# Fitting a helical minibinder to an SPX domain-containing protein

A tyrosine sits near the middle of a long helical face of the target, an SPX domain-containing protein from Thalictroideae. Leucines, isoleucines and methionines stretch away on either side of it, bordered by arginines and lysines. The starting design, a 67-residue minibinder, lays two helices along this surface.

Target sequence: MEENDGSMFLVMELVSEYLNQPYNDLLEELRRYRSEFHELCEERRSDVNKLVDQRRRFEEEGVIPSVDLNKALDSLSHQIQEDYNRIDASITSKILEMKEIYLLQYRILMTRRIALMKSMRTSIKDELIGKKAVYYAYMWYAFVYVCVLVALYFK

Starting binder: DDLEEIIEEFLEKDFEILGEALEAIVNSDDDDDEKIVATTLSKSTSPVDEFFEKIRKNVRKRLLSDL

This is the structural model for those sequences.
Amino acid sequence: MEENDGSMFLVMELVSEYLNQPYNDLLEELRRYRSEFHELCEERRSDVNKLVDQRRRFEEEGVIPSVDLNKALDSLSHQIQEDYNRIDASITSKILEMKEIYLLQYRILMTRRIALMKSMRTSIKDELIGKKAVYYAYMWYAFVYVCVLVALYFK
Amino acid sequence: DDLEEIIEEFLEKDFEILGEALEAIVNSDDDDDEKIVATTLSKSTSPVDEFFEKIRKNVRKRLLSDL
């Protein structure tokens, strides 16, 4: 009656890890940081274009552009580099944080999986003579079950 | 897109590691649970490091393309 509860639980754990749900928050944060940097770059490009246009108008009028205009362009280049460095450092810090959280959760999950497999060990050994036949049978059932779940999801 | 490929590659390696752990448990008849857990986690460390490094490189390349 409940003979395949442990096998079903193991298959469901394998399937849930495949769906990459634990990484959705990481992916959203990384996309947010990239979007922030892209907007800053577009704003800085608009400012640079305005100063270049001003420089061109001075040259058309025969006026020599001032040192202040060149200093403003250098300042914008420096600001862009600092924005990149800040966002890159934030992304690196977030990735390291998520890696540590993932490793902790994975260690706990793996320990539980191994304990479940151990509780099934005598049942597995008693069923079949060949050890690989038991392993292949479990992998075949997990594959079929995943295929059924995928078919139901896309129905 | 590239992130989905990185995730799928990691999941394949994770499935292989779980299959090896199952085989070790079926072949073992003693109380080496802590050893099997330690071995399995040791096998997982390198794929996890590679996974997060590939993600970091992917994001950094996309940031540089905006410069």

Every structure and outcome here is computed, and none has been measured at the bench. Each trial makes one or more swaps in the working design, meaning the best binder so far.

## The ends of the helices

Trial 1 makes p.Leu67Gln at the binder's C terminus, and is predicted to underperform the working design. Leu67 rests against target Phe37 and Cys41, with a backbone hydrogen bond to target Arg45. The variant has no reliable pose. Glutamine could still make a backbone bond, so the likelier cost is putting a polar amide on a nonpolar patch.

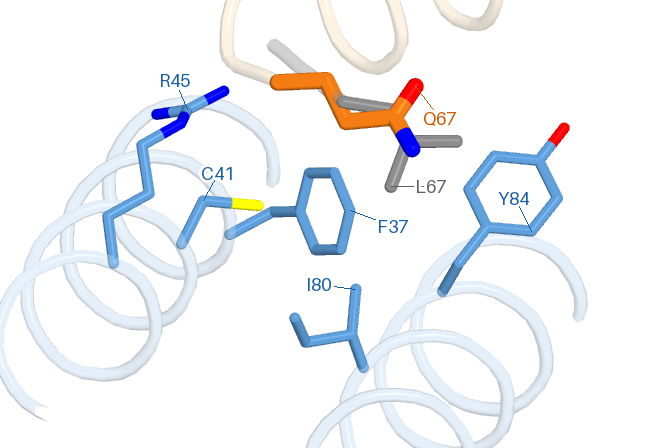
The p.Leu67Gln variant laid onto the earlier pose, with the old side chain gray, the new one orange and target residues, including Phe37, Cys41 and Arg45, blue. Throughout, dashed lines are the polar contacts of just the one model drawn; the text goes by what most predictions agree on, which may be fewer bonds.

Trial 2 pairs p.Ile25Ser with p.Leu64Tyr, and is computed to reduce affinity. Ile25, in the binder's first helix, lies against target Met117, Lys118 and Arg121, while Leu64, in the second, meets target Tyr84. The variant cannot be placed with confidence. Serine may offer too little nonpolar surface, or tyrosine too much bulk, but their effects cannot be separated.

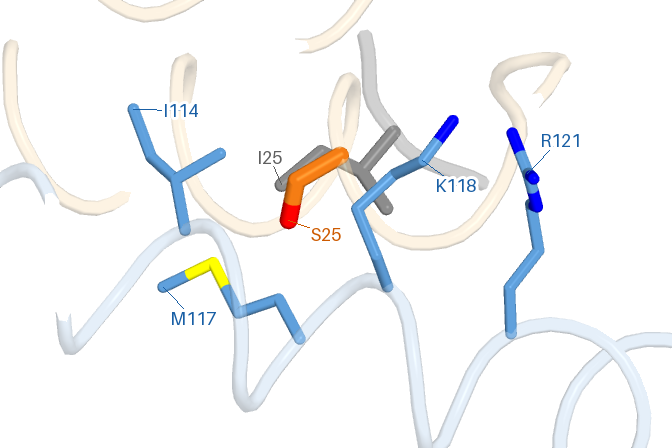
The p.Ile25Ser swap overlaid on the earlier pose, beside target Met117, Lys118 and Arg121.

## Along the second helix

Trial 3 combines p.Val37Ile, p.Phe52Asp and p.Asp66His, and the predicted hold on the target is far looser. Binder Val37 touches target Ile114, and binder Asp66 forms a salt bridge with target Arg34. Binder Phe52 sits in a pocket made by target Ile95, Met98, Lys99 and the central tyrosine, Tyr102. No dependable pose emerges. A carboxylate in that pocket is the natural suspect, since burying charge is expensive, though histidine would probably forfeit the salt bridge too.

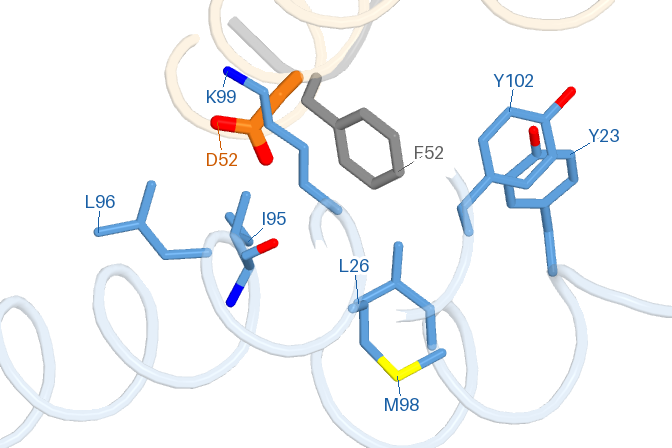
The p.Phe52Asp swap overlaid on the earlier pose, among target Ile95, Met98, Lys99 and Tyr102.

In trial 4, p.Phe52Gln alone is predicted to strongly disfavor complex formation. The pocket that held the phenyl ring is now offered a flexible amide, and the binder's position becomes uncertain. Even an uncharged polar replacement is enough for a large loss, which suggests that the ring is an anchor.

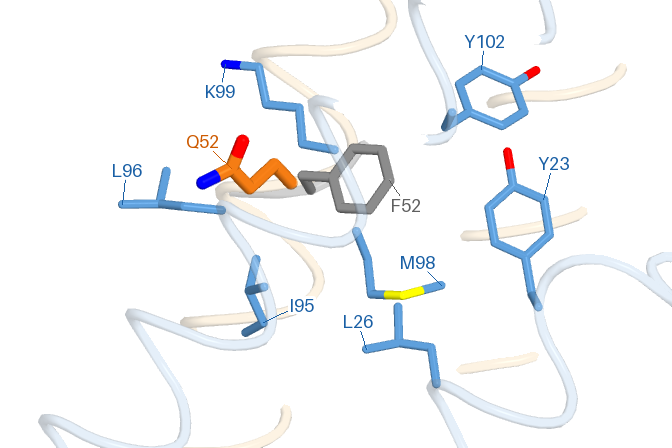
The p.Phe52Gln swap on the earlier pose, with target Leu26, Ile95, Met98 and Tyr102.

For trial 5, p.Arg62Ala, the computed binding call is essentially no change. Binder Arg62 puts its positive charge close to target Arg34. Alanine removes that charge and only grazes target Arg45, while the pose shifts and binder Leu22 picks up target Met12. Relieving the repulsion is apparently not enough, and the swap is left behind.

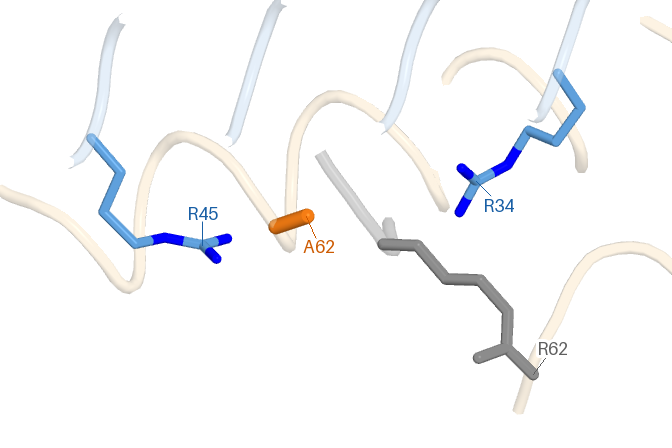
The p.Arg62Ala swap beside target Arg34 and Arg45.

Trial 6 brings together p.Ile7Tyr, p.Phe52Val and p.Leu63Ser, and is expected to bind worse than the working design. Binder Ile7 only brushes target Asn20, but Phe52 occupies its pocket and binder Leu63 nestles among target Arg34, Phe37, Ile87 and Ile91. There is no trustworthy new pose to inspect. Shrinking two well-packed side chains plausibly accounts for the loss, although none of the swaps is isolated.

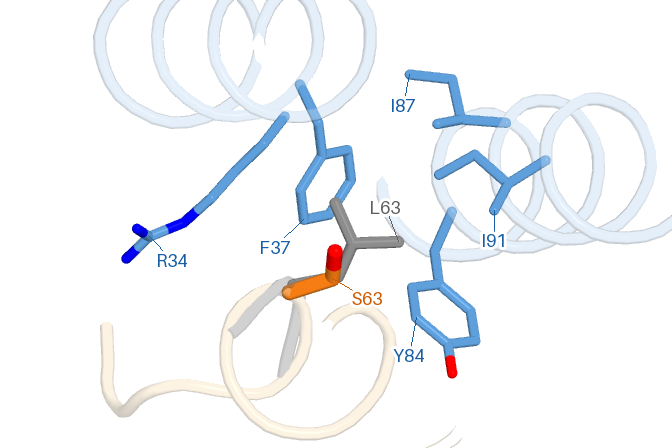
The p.Leu63Ser swap on the earlier pose, amid target Arg34, Phe37, Ile87 and Ile91.

## Around target Lys118

Trial 7 makes p.Val37Thr, which is predicted to outperform the working design. Threonine has nearly the shape of valine and keeps the contact with target Ile114, while adding a hydrogen bond to target Lys118. That seems a good match for a spot where nonpolar surface meets charge. The pose also shifts, so the bond may not be the whole story: binder Leu11 and Arg56 gain target Tyr23 and Thr92, while binder Val59 and Leu67 lose target Leu30 and Phe37. Thr37 is carried forward.

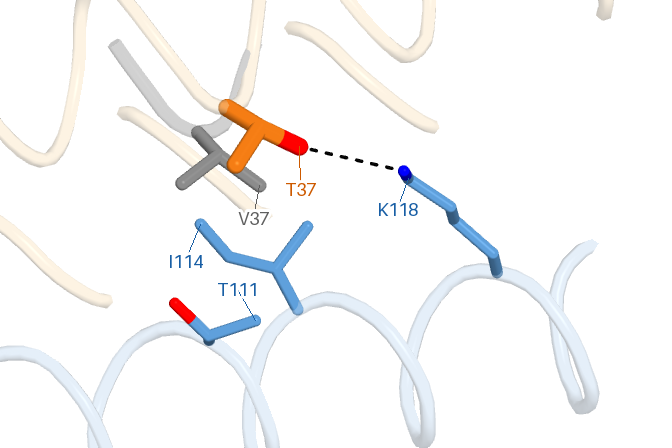
The p.Val37Thr swap with target Thr111, Ile114 and Lys118.

Trial 8, p.Ile25Leu, is modelled as roughly affinity-neutral. Leucine still covers target Met117 and Lys118, but gives up isoleucine's packing and backbone hydrogen bond with target Arg121. Those contacts appear to count for little here. The working design keeps Ile25.

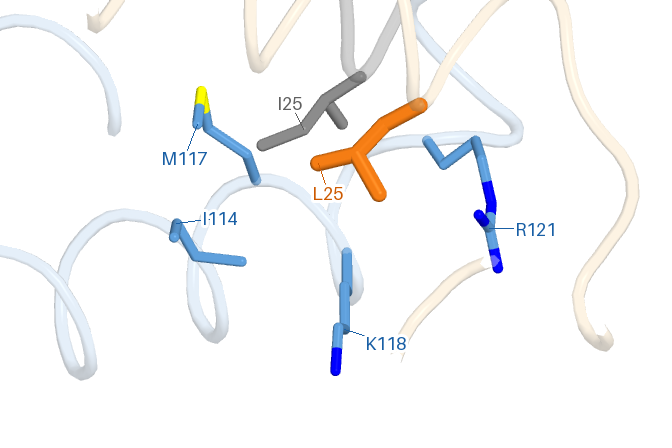
The p.Ile25Leu swap beside target Met117, Lys118 and Arg121.

## The first helix and the aromatic center

Trial 9 pairs p.Ile7Gln with p.Gly19Met, and the predicted hold is far tighter. Binder Ile7, by now resting on target Leu27, gives way to a glutamine lying against target Tyr23. Binder Gly19 has no steady partner, whereas methionine reaches target Met12 and is also generally a better helix former. Farther away, binder Phe51 gains target Tyr102 and binder Leu63 gains target Arg34 and Ile87, while some other contacts lapse. The credit cannot be divided, and both swaps join the working design.

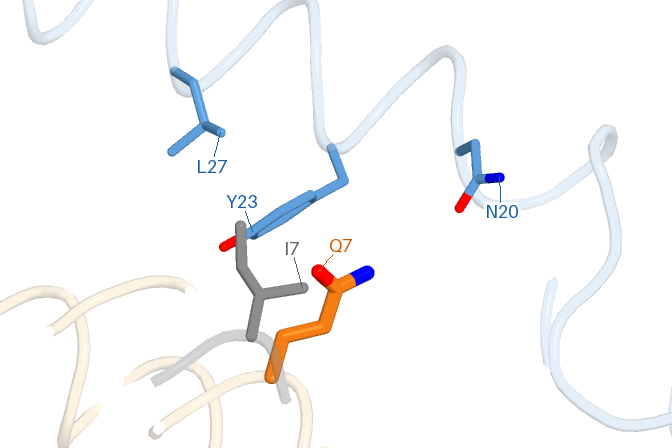
The p.Ile7Gln swap with target Asn20, Tyr23 and Leu27.

In trial 10, p.Phe52Tyr is predicted to disfavor complex formation. Both rings touch target Leu26, Ile95, Met98, Lys99 and Tyr102, so the local contacts do not explain the loss. The hydroxyl may be poorly accommodated in a mostly nonpolar pocket. Packing also changes along the helix, where binder Leu63 leaves target Arg34 and Ile87 as binder Ile55, Val59 and Leu67 find new partners.

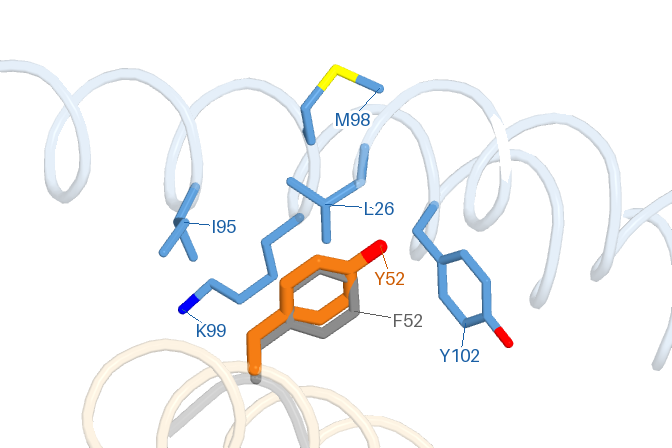
The p.Phe52Tyr swap among target Leu26, Ile95, Met98, Lys99 and Tyr102.

For trial 11, with p.Phe51Ser, p.Ile55Leu and p.Asp66Trp, the computed call is a large loss. Binder Phe51 spans target Tyr23 and Tyr102, whereas serine scarcely reaches the former. Leucine at 55 turns a glancing contact with target Leu30 into packing. Tryptophan at 66 lies across target Arg34, Phe37 and His38 but cannot replace aspartate's salt bridge. The lost ring and charge pair probably outweigh the added packing, and binder Phe52 also slips off target Ile95.

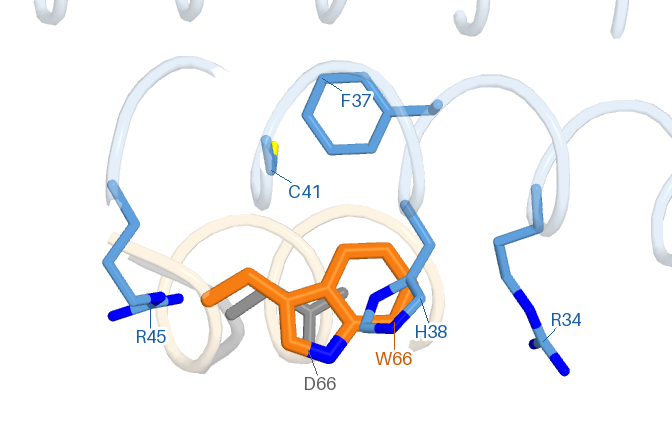
The p.Asp66Trp swap beside target Arg34, Phe37 and His38.

Trial 12 makes p.Phe10Met and p.Met19Phe, and is expected to bind far worse than the working design. Binder Phe10 lies against target Tyr102 and Tyr106, and binder Met19 against target Met12. The variant has no convincing placement. Methionine may be a poor substitute for a flat ring beside the tyrosines, or a rigid ring may not fit at 19, or both.

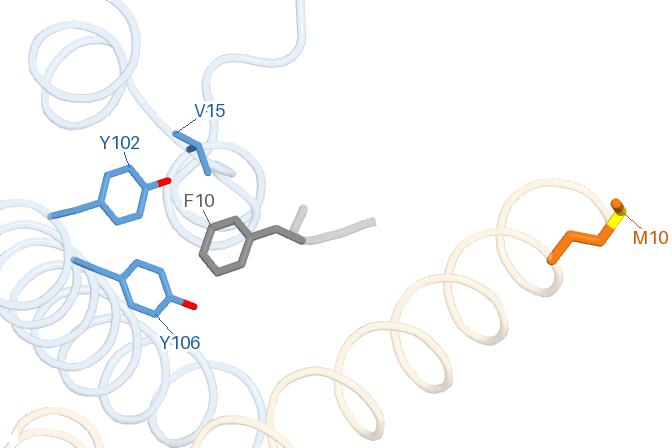
The p.Phe10Met swap overlaid on the earlier pose, with target Val15, Tyr102 and Tyr106.

## The arginines along the edge

Trial 13, p.Thr45Asp, is predicted to roughly match the working design. On the binder's second helix, a hydrogen bond to target Arg107 becomes a salt bridge, while binder Val48 loses target Tyr102. A charge pair must pay for shedding water, which may cancel its advantage. Thr45 stays.

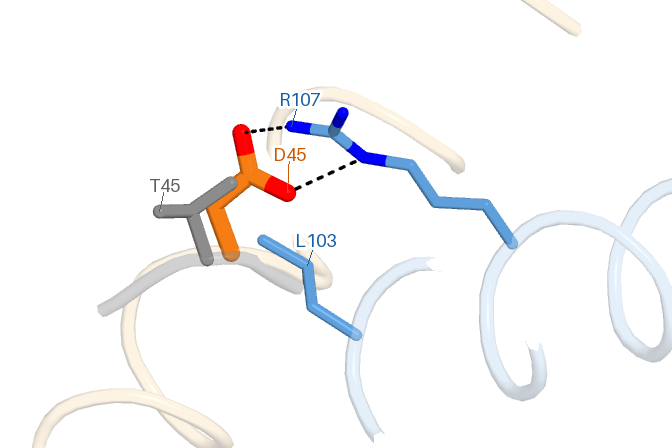
The p.Thr45Asp swap with target Leu103 and Arg107.

Trial 14 combines p.Ser44Gly, p.Val59Met and p.Arg62Glu, and is computed to enhance affinity. Glycine gives up most of serine's contact with target Tyr106. Methionine keeps valine's contact with target Ile91 and extends to target Leu30. Glutamate replaces the like-charge encounter at target Arg34 with a salt bridge and a backbone hydrogen bond, and nearby binder Asp66 gains target His38 and Cys41.

Since alanine at 62 made little difference earlier, supplying an opposite charge may matter more than removing a like one, though the methionine could equally be responsible. All three swaps are carried forward.

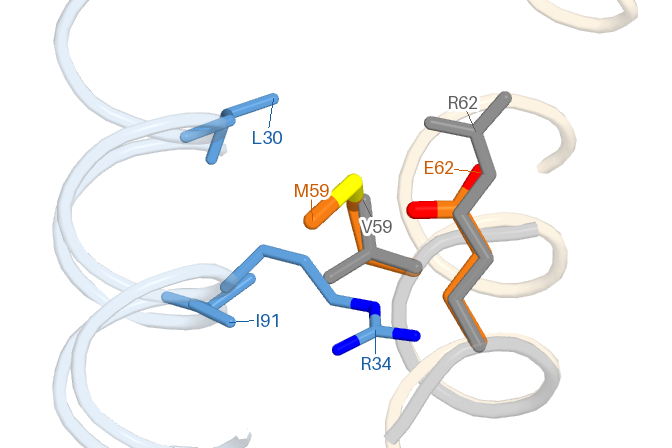
The p.Val59Met and p.Arg62Glu swaps with target Leu30, Arg34 and Ile91.

Trial 15 makes p.Ile25Leu in this new background, and the modelled hold is neither appreciably tighter nor looser. Leucine again keeps target Met117 and Lys118 and releases target Arg121. Binder Thr37 also loses its hydrogen bond to target Lys118, a reason not to overrate that bond. The swap is not adopted.

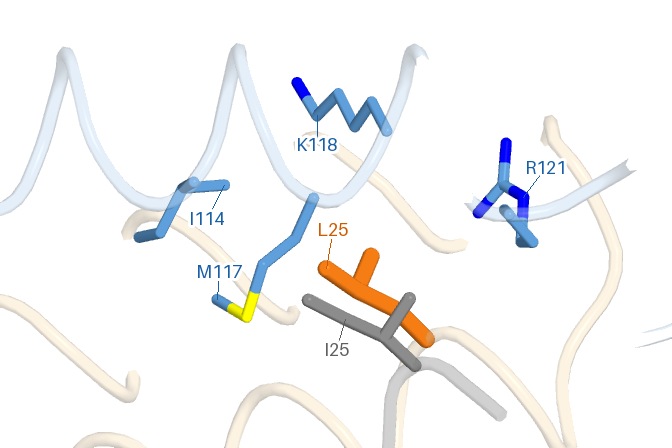
The p.Ile25Leu swap among target Ile114, Met117, Lys118 and Arg121.

## Around target Tyr23 and Tyr102

In trial 16, p.Phe52Gln is predicted to strongly disfavor complex formation, as it did in the starting design. Without the ring that spans target Leu26, Ile95, Met98, Lys99 and Tyr102, no reliable pose is found. The gains made elsewhere do not seem to compensate.

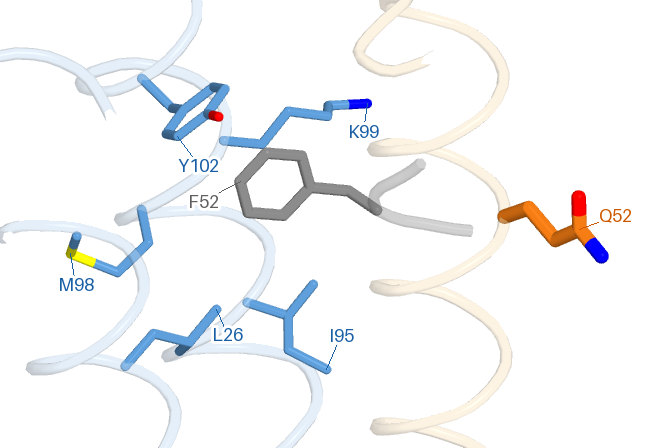
The p.Phe52Gln swap laid onto the earlier pose, with target Leu26, Ile95, Met98, Lys99 and Tyr102.

For trial 17, p.Phe51Leu, the predicted binding call is no real change. Leucine preserves the packing against target Tyr23 and Tyr102, though binder Ile25 and Asp66 lose contact with target Lys118 and Cys41, respectively. Nonpolar bulk appears sufficient at this position, even without a ring. Phe51 remains in the working design.

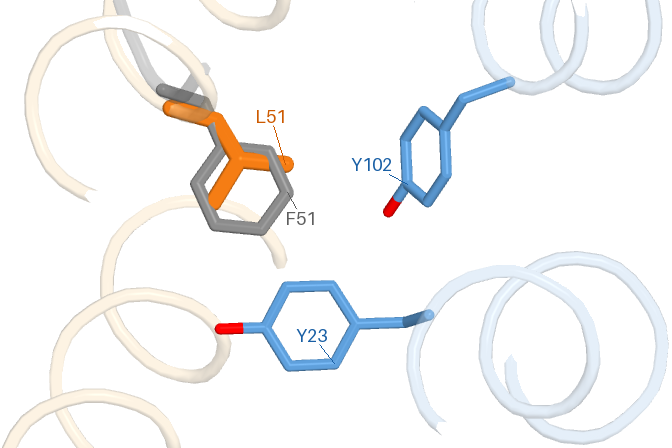
The p.Phe51Leu swap with target Tyr23 and Tyr102.

Trial 18, p.Leu11Met, is expected to bind about as well as the working design. Binder Leu11 has no steady target contact, and methionine only skims target Val15 and Tyr102. Binder Phe15 gains target Met12 without evident benefit, and the swap is dropped.

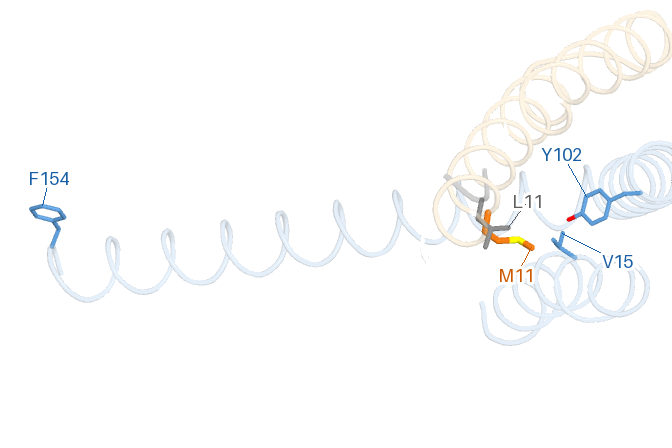
The p.Leu11Met swap with target Val15, Tyr102 and Phe154.

Trial 19 pairs p.Leu11Val with p.Asp29Gln, and is predicted to underperform the working design by a wide margin. Neither leucine nor valine at 11 steadily touches the target, and glutamine in the binder's loop loses only a faint contact with target Arg121, so the local contacts explain little. The pose shifts, however, taking binder Phe10 and Asp14 out of their packing with target Tyr106, and binder Phe51 off target Tyr102. Beta-branched valine may unsettle the first helix, or the aspartate may help organize the loop.

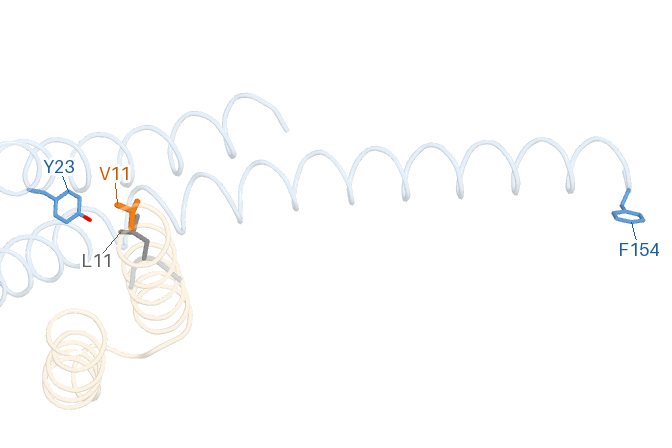
The p.Leu11Val swap with target Tyr23 and Phe154.

## The whole interface

The best design is the one from trial 14, carrying p.Ile7Gln, p.Gly19Met, p.Val37Thr, p.Ser44Gly, p.Val59Met and p.Arg62Glu. It is predicted to bind far better than the start, with a confidently modelled interface.

Final binder: DDLEEIQEEFLEKDFEILMEALEAIVNSDDDDDEKITATTLSKGTSPVDEFFEKIRKNMRKELLSDL

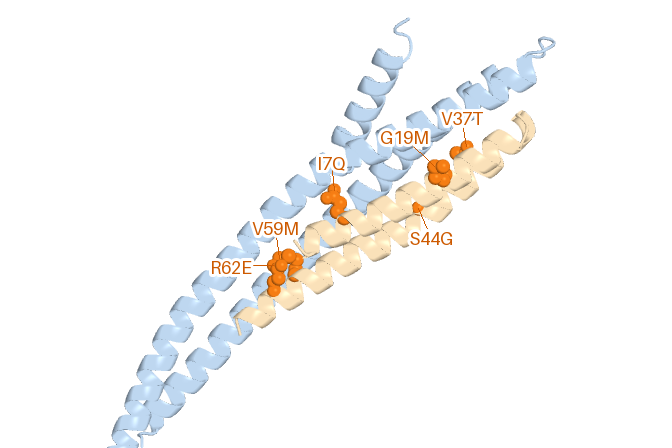
The final complex, with the target pale blue, the binder pale orange and the side chains that differ from the start as orange spheres.

The predictions favor a nonpolar core built around binder Phe52, where even tyrosine falls short and glutamine is very costly. Beside it, position 51 accepts phenylalanine or leucine, and farther off, position 25 accepts isoleucine or leucine. Leucine is preferred to glutamine at 67. Binder Phe10 and Leu63 also look worth keeping, and Gln7 with Met19 brings the largest predicted gain. That evidence comes only from grouped swaps, however, and Met19 is not among the final design's steady contacts.

Along the target's basic edge, the predictions favor polar partners that preserve packing: binder Thr37 beside target Lys118, and binder Glu62 and Asp66 at target Arg34, with binder Met59 filling in nearby. An extra salt bridge is no guarantee of improvement, as position 45 shows. The things to avoid are small or polar replacements for well-packed hydrophobic side chains, and the assumption that binder positions with little target contact, such as 11 and 29, can be changed freely.